Fitting an antibody to a bacterial imine deaminase

The chemical problem at this site was to satisfy exposed backbone, hydrophobic side chains and charges of both signs all at once. The target was a bacterial reactive intermediate/imine deaminase, and the binder an antibody Fv. Every complex was modeled, and every binding outcome was a prediction drawn from those models, not a measurement.

Target: MKFLRTSSTFPFSAAVIHSGRTMEAVLTGIPPGGNAPVAGGADAEMREIFRQYDELLKQAGVDRTAVVSVRLYLQEVVRDIAKVNQVYREYFDNHPPNRRAYGVDLQTGMLVEAAIVAELP

Starting Fv: VH: QVQLVQSGAEVKKPGASVKVSCKASGYTETLFQVSWVRQAPGQGIEWMGWINPDLGKTNYAQKVQGRVTMTTDRSTSTAYMDLRSLRSDDTAVYYCARKELELDWDGTPKEVTDVWGQGTTVTVSS VL: DVVMTQSPLSLPVTLGQPASISCRSSQSLSQNSGSNSLNWFQQRPGQSPRRLIYKVSNRDSGVPDRFSGSGSGTDFTLKISRVEAEDVGFYYCMQRVQGLSTFGGGTKVEIK

Computed backbone of the complex, before any changes:
Amino acid sequence: MKFLRTSSTFPFSAAVIHSGRTMEAVLTGIPPGGNAPVAGGADAEMREIFRQYDELLKQAGVDRTAVVSVRLYLQEVVRDIAKVNQVYREYFDNHPPNRRAYGVDLQTGMLVEAAIVAELP
Amino acid sequence: QVQLVQSGAEVKKPGASVKVSCKASGYTETLFQVSWVRQAPGQGIEWMGWINPDLGKTNYAQKVQGRVTMTTDRSTSTAYMDLRSLRSDDTAVYYCARKELELDWDGTPKEVTDVWGQGTTVTVSS
Amino acid sequence: DVVMTQSPLSLPVTLGQPASISCRSSQSLSQNSGSNSLNWFQQRPGQSPRRLIYKVSNRDSGVPDRFSGSGSGTDFTLKISRVEAEDVGFYYCMQRVQGLSTFGGGTKVEIK
Repeated sequence: MKFLRTSSTFPFSAAVIHSGRTMEAVLTGIPPGGNAPVAGGADAEMREIFRQYDELLKQAGVDRTAVVSVRLYLQEVVRDIAKVNQVYREYFDNHPPNRRAYGVDLQTGMLVEAAIVAELP
Repeated sequence: QVQLVQSGAEVKKPGASVKVSCKASGYTETLFQVSWVRQAPGQGIEWMGWINPDLGKTNYAQKVQGRVTMTTDRSTSTAYMDLRSLRSDDTAVYYCARKELELDWDGTPKEVTDVWGQGTTVTVSS
Repeated sequence: DVVMTQSPLSLPVTLGQPASISCRSSQSLSQNSGSNSLNWFQQRPGQSPRRLIYKVSNRDSGVPDRFSGSGSGTDFTLKISRVEAEDVGFYYCMQRVQGLSTFGGGTKVEIK
């Protein structure tokens, strides 16, 4: 089991590789070392999530085509889903993974959080 | 369709702990955010917190912060609420609930959930 | 520290007549993340609560159209256009400020 981007301040890691076959990641729009999500709304938060995720993919030695599932959690899902989908479509282009999107309560200040699973060789 | 089934009534003494379970049945089994509320006899509803096991996150009401722990067991699709250092004013009916809105890609509602457990009576008496 | 105040606490009504329940928040809800995040719940005698209205005025699935919600800022109202026997019970407003929820004290609706 391998832990990626373990916080020196908080009791969590950005991603965990377990069983040597999958990488499970939970990400927010809070930049590493930051204390608040990036400004600019849900699309800005989604872009920051994907920026962080690209760094995790690089460390894992795979690319975006390894992603098998994405679960999106939005504070204002009805308001924001179209903007988030635009960023999402740009990111995955011709290789969209399985996806589900939910409206739920998130921690104060967050508009988007993502749980992402990738398959590793 | 979807049901939330809670554990049975509990009688506890002050200072003890209680752990209430909330099991999802039907086909919603693998992933859900669960909220917990309670209702003292003759009183209104009080929110206690939520857990999202997929995100690995919890959020607790300030009144119970430090005394409550919410957990899940994904293999059994069960959520738990553990309340410690019980006091007589913790006597209440405890409810779990799943309330979420799932959208399809095109933004149309796929599933709108408002499902509540049957309630668990916890009595704290000396 | 949002406080939700309901009035009246008890509302005896005649069958077929309208009923109106008021909910006031100590802070404007339109200034919080998530816009007007005011919900209404019904609890029939001996039953678990159920959501009637979300985001001020949207009826939840299966909720009769005799129920309507309105309001903004600090003042919100639930109306029942024609009270039926099955409407007896408690009604609660609830605000949701991103991750934190607060219920009102409740209003008992009963047939006189």

Numbering was sequential along each chain. Antibody residues are marked VH or VL, and unmarked residues belong to the target. At the start, CDR-H3 lay along the strand from R99 to G103 and against helical residues including V77 and N85, while CDR-H2 faced R71, Y73 and E113.

1. The first design was VH N52G/L103A. VH N52 had grazed Y73, while VH L103 packed against V77, V78 and I81 and shared a backbone hydrogen bond with A101. Predicted binding was weaker. Alanine kept that bond but packed only on V77, and glycine made no lasting contact, so lost packing was a plausible cause.

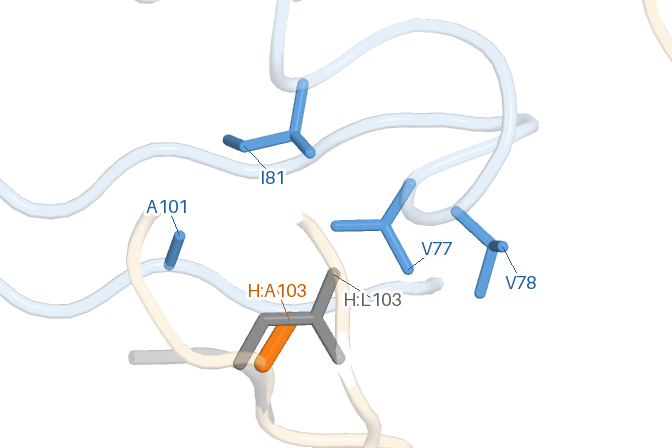
VH L103A beside V77, V78, I81 and A101, with the old side chain gray, the new one orange and target residues blue. Throughout, dashed lines are the polar contacts of just the one model drawn; only those that persist from model to model count as bonds in the text.

2. VH N52L came with VL Q98N, at a position whose backbone had hydrogen-bonded to T108. Predicted affinity fell below the running best. Leucine reached Y73 and V104, but asparagine merely rested on T108, and VH D54 lost its salt bridge to R71. The polar losses may have outweighed the added packing.

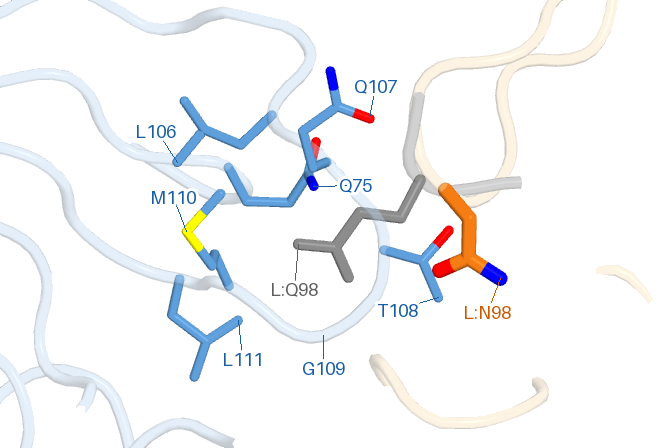
VL Q98N near L106, Q107 and T108.

3. VH D54Q/L103F replaced the aspartate that paired with R71 and hydrogen-bonded to Y73, along with the leucine against the helix. The pair was computed to be highly unfavorable. Glutamine kept only Y73 packing, and phenylalanine touched V77 and V78 without the backbone bond to A101. Either loss could have been responsible.

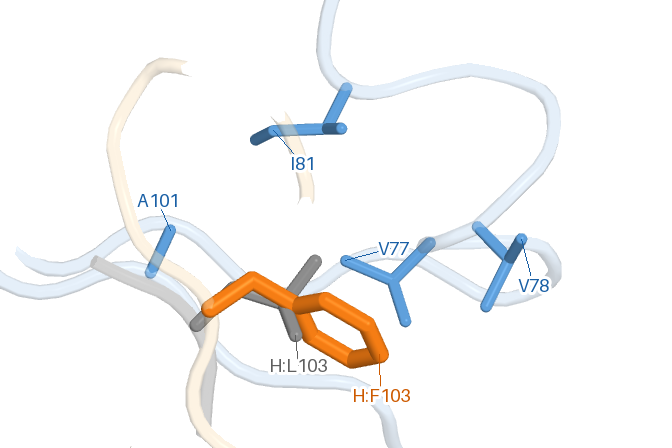
VH L103F with V77, V78, I81 and A101.

4. VH L55I altered a leucine nestled against V26, Y73 and E113, and VL Q98L altered the partner of T108. Predicted binding was far weaker. The complex could not be modeled with confidence, so no contacts could explain the result.

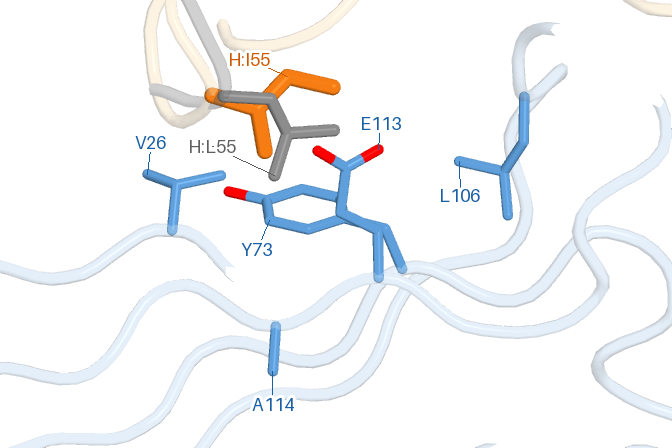
VH L55I near V26, Y73 and E113.

5. VH L103V, on its own, shortened the side chain touching V77, V78 and I81. Predicted affinity rose, and this design became the running best. Valine gave up V78 and I81 but packed on V77 and A101, with the backbone bond intact. Beta-branched residues favor extended backbones, which may have suited pairing with the target's strand.

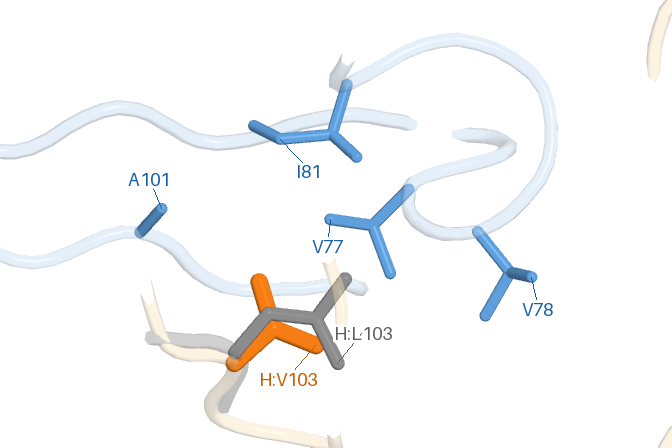
VH L103V among V77, V78, I81 and A101.

6. VH D54T/T58E changed the partner of R71 and Y73, plus a threonine whose backbone bonded to Q107. Binding was predicted to weaken. The new threonine retained only Y73 packing, and glutamate scarcely reached Q107. Each position had surrendered polar contacts, which probably accounted for the decline.

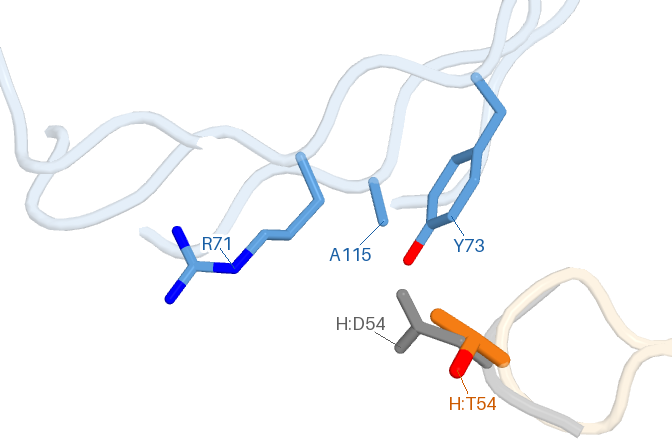
VH D54T facing R71 and Y73.

7. VH N52L/D54E revisited the light touch on Y73 and the salt bridge to R71. The combination was computed to be favorable and was carried forward. Leucine packed on Y73 and V104, and glutamate on Y73. The salt bridge was absent from this model, although the negative charge remained. Added packing may have helped, but leucine had also appeared in the second design, so it was no guarantee.

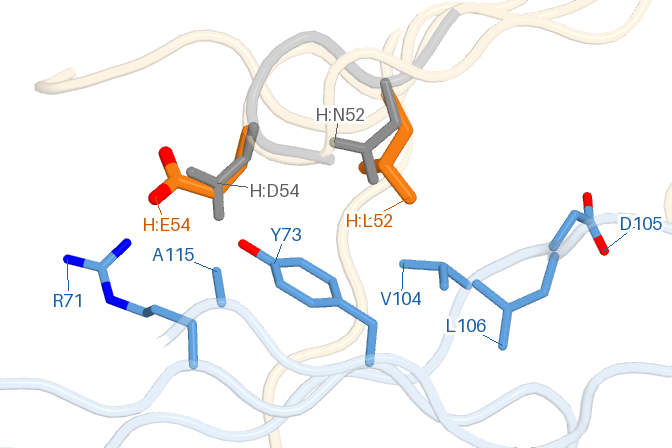
VH N52L/D54E with R71, Y73 and V104.

8. In VH F32Y/D106Y, the phenylalanine had rested on Y102 and the aspartate had brushed I81. Predicted affinity was essentially unchanged, and the running best stood. VH Y32 made no persistent contact and VH Y106 still only brushed I81, suggesting that both positions were peripheral.

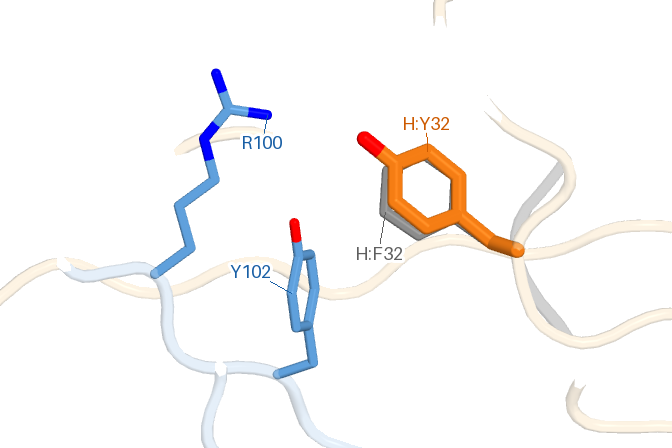
VH F32Y near R100 and Y102.

9. VL Q31N shortened a CDR-L1 residue with no stable hold on the target. Predicted binding stayed about level, and the mutation was not kept. Asparagine was equally detached, and two contacts lost elsewhere, with Y73 and L106, had little apparent cost.

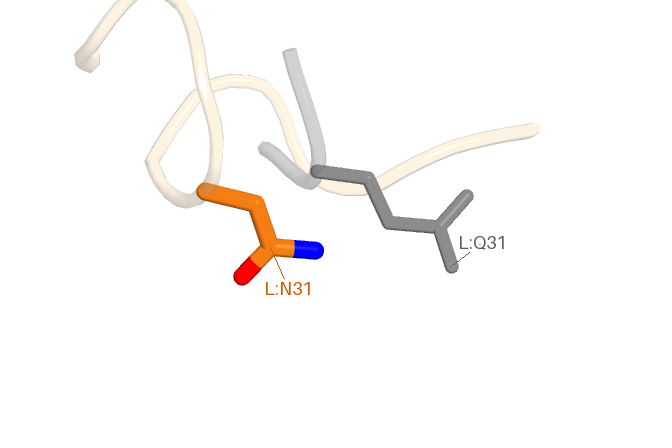
VL Q31N, with no target residue close enough to draw.

10. VH W105D replaced a tryptophan that packed against N85, Y88, R89 and R99 and bonded to N85 through its backbone. Predicted affinity dropped sharply. Aspartate kept the bond and formed a salt bridge with R99, but all the ring's packing vanished. An ion pair was apparently a poor substitute for broad aromatic coverage.

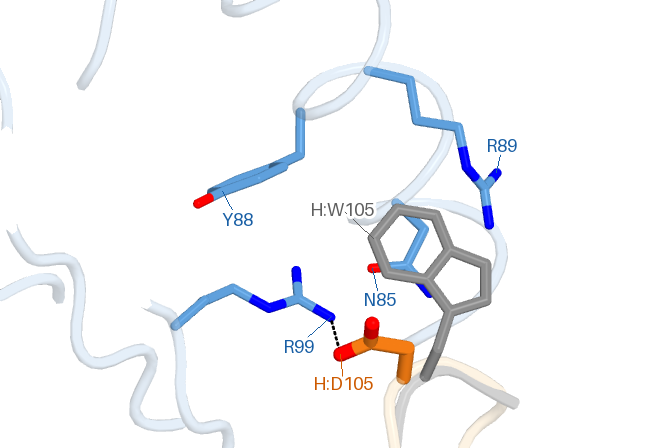
VH W105D against N85, Y88, R89 and R99.

11. VH E100L/L101F changed a glutamate that skimmed Y102 and a leucine that packed on V77 and G103, with a backbone bond to the latter. Predicted binding was stronger, making this the running best. VH L100 packed on Y102, and VH F101 added V78 while preserving the bond. VL R96 also gained a hydrogen bond to the Q75 backbone. Wider hydrophobic coverage was the likely benefit, though neither mutation was tested alone.

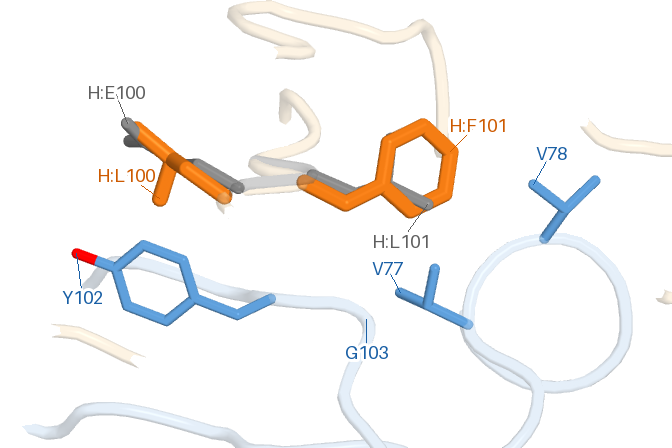
VH E100L/L101F with V77, V78, Y102 and G103.

12. VH V103P replaced the valine that contacted V77 and paired with the A101 backbone. This was computed to be strongly unfavorable. Proline made only glancing contact with R100 and A101, and the bond disappeared. Its ring leaves no backbone NH to donate, which probably disrupted the strand pairing.

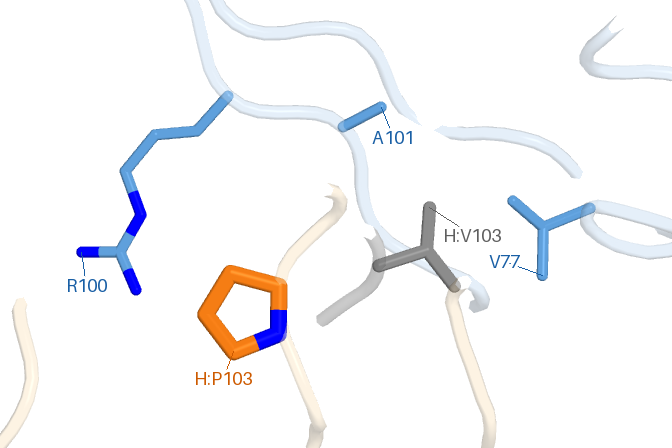
VH V103P near V77, R100 and A101.

13. VH L55N/F101W changed the leucine on V26, Y73 and E113 and the phenylalanine on V77, V78 and G103. Predicted affinity was lower. Tryptophan reproduced the existing contacts, whereas asparagine hydrogen-bonded to E113 but left V26 and Y73. VH K57 also lost its salt bridge to E113. The contacts pointed toward the asparagine, without clearing the larger ring.

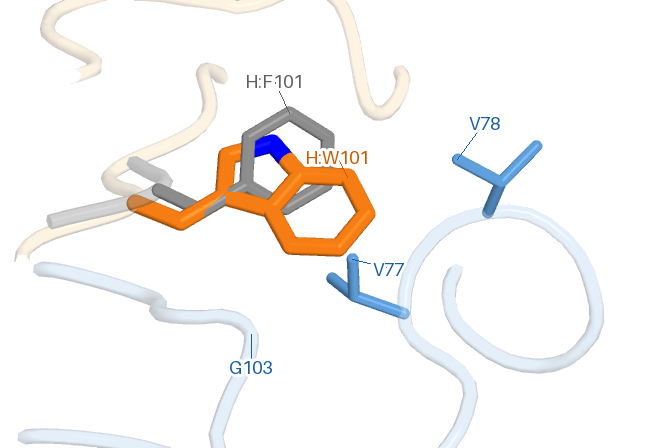
VH F101W beside V77, V78 and G103.

14. VH E102W replaced a glutamate that formed a salt bridge with R100 and lay against Y102. The result was weaker predicted binding. Tryptophan packed on both, but VH V103 lost its packing on A101. Here charge pairing seemed to be worth more than bulk.

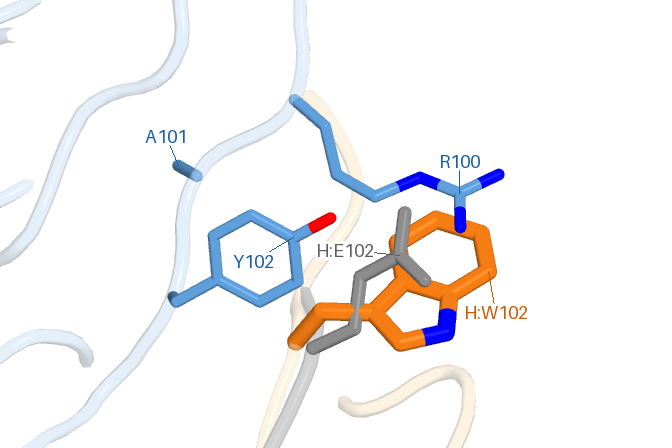
VH E102W with R100, A101 and Y102.

15. VH T58S altered the residue bonded through its backbone to Q107, and VL S37K a serine just within reach of E76. Predicted affinity hardly moved, and neither was retained. VH S58 kept the bond. Lysine bonded to the Q75 backbone while VL R96 let go of it, so the exchange may have canceled out.

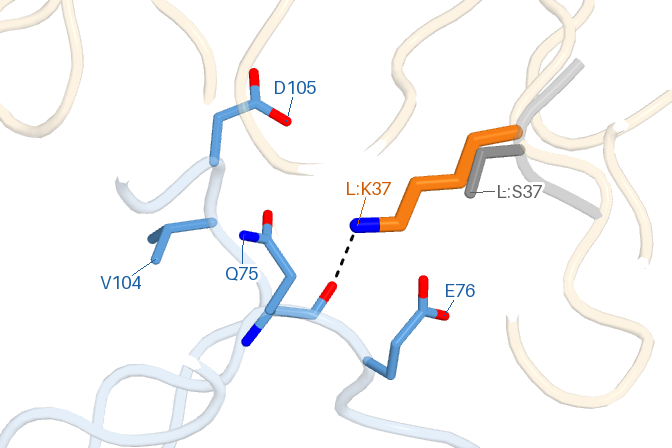
VL S37K near Q75, E76 and D105.

16. VH L52Y enlarged the leucine on V104, and VL G34F filled out a glycine that had grazed R79. Together they were computed to be unfavorable. Tyrosine touched Y73 and V104, while phenylalanine packed on V77, G103 and V104 and made a backbone bond to E76. However, VH contacts with D105, Q107 and V26 were lost, suggesting that the added bulk had shifted the antibody.

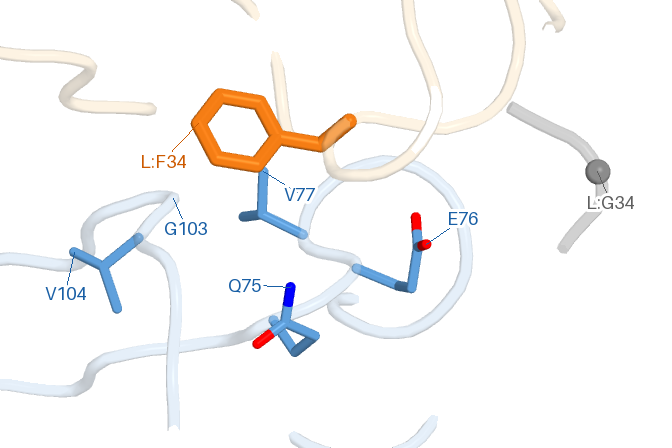
VL G34F with E76, V77, G103 and V104, the old binder overlaid on the new pose.

17. VH W105H changed the ring covering N85, Y88 and R99, and VL S37K again changed the serine near E76. Predicted binding weakened. Histidine kept only the backbone bond to N85, and lysine again took over Q75. Since that lysine had been part of a neutral design, the smaller ring was the likelier cause.

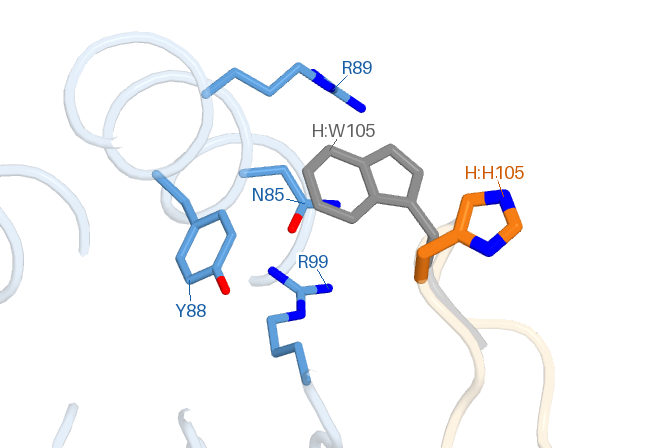
VH W105H near N85, Y88 and R99.

The best overall was the eleventh design, which carried VH N52L/D54E/E100L/L101F/L103V. Its predicted binding was far stronger than that of the starting Fv, and its confidently modeled interface did show VH E54 in a salt bridge with R71.

Final Fv: VH: QVQLVQSGAEVKKPGASVKVSCKASGYTETLFQVSWVRQAPGQGIEWMGWILPELGKTNYAQKVQGRVTMTTDRSTSTAYMDLRSLRSDDTAVYYCARKLFEVDWDGTPKEVTDVWGQGTTVTVSS VL: DVVMTQSPLSLPVTLGQPASISCRSSQSLSQNSGSNSLNWFQQRPGQSPRRLIYKVSNRDSGVPDRFSGSGSGTDFTLKISRVEAEDVGFYYCMQRVQGLSTFGGGTKVEIK

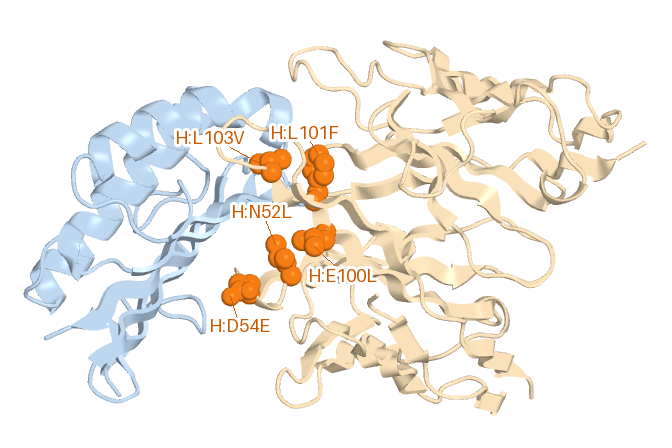
The whole final complex, target pale blue and binder pale orange, with side chains differing from the start as orange spheres.

For this target, the predictions favored a CDR-H3 whose backbone paired with G103 and A101, with each side chain matched to its neighbors. Single mutations gave the clearest evidence: glutamate at VH 102 for R100, compact valine at VH 103 for V77 and A101, and tryptophan at VH 105 across N85, Y88 and R99. Paired mutations supported leucine at VH 100 and phenylalanine at VH 101, covering Y102, V77 and V78. In CDR-H2, they supported leucine at VH 52 and VH 55 over V104, V26 and Y73, and an acid at VH 54 facing R71.

The predictions argued against proline in the paired strand, against trading hydrophobic coverage for one polar contact, and against giving up a charge partner for bulk. Less certainly, they disfavored large rings that gained local contacts while displacing established ones.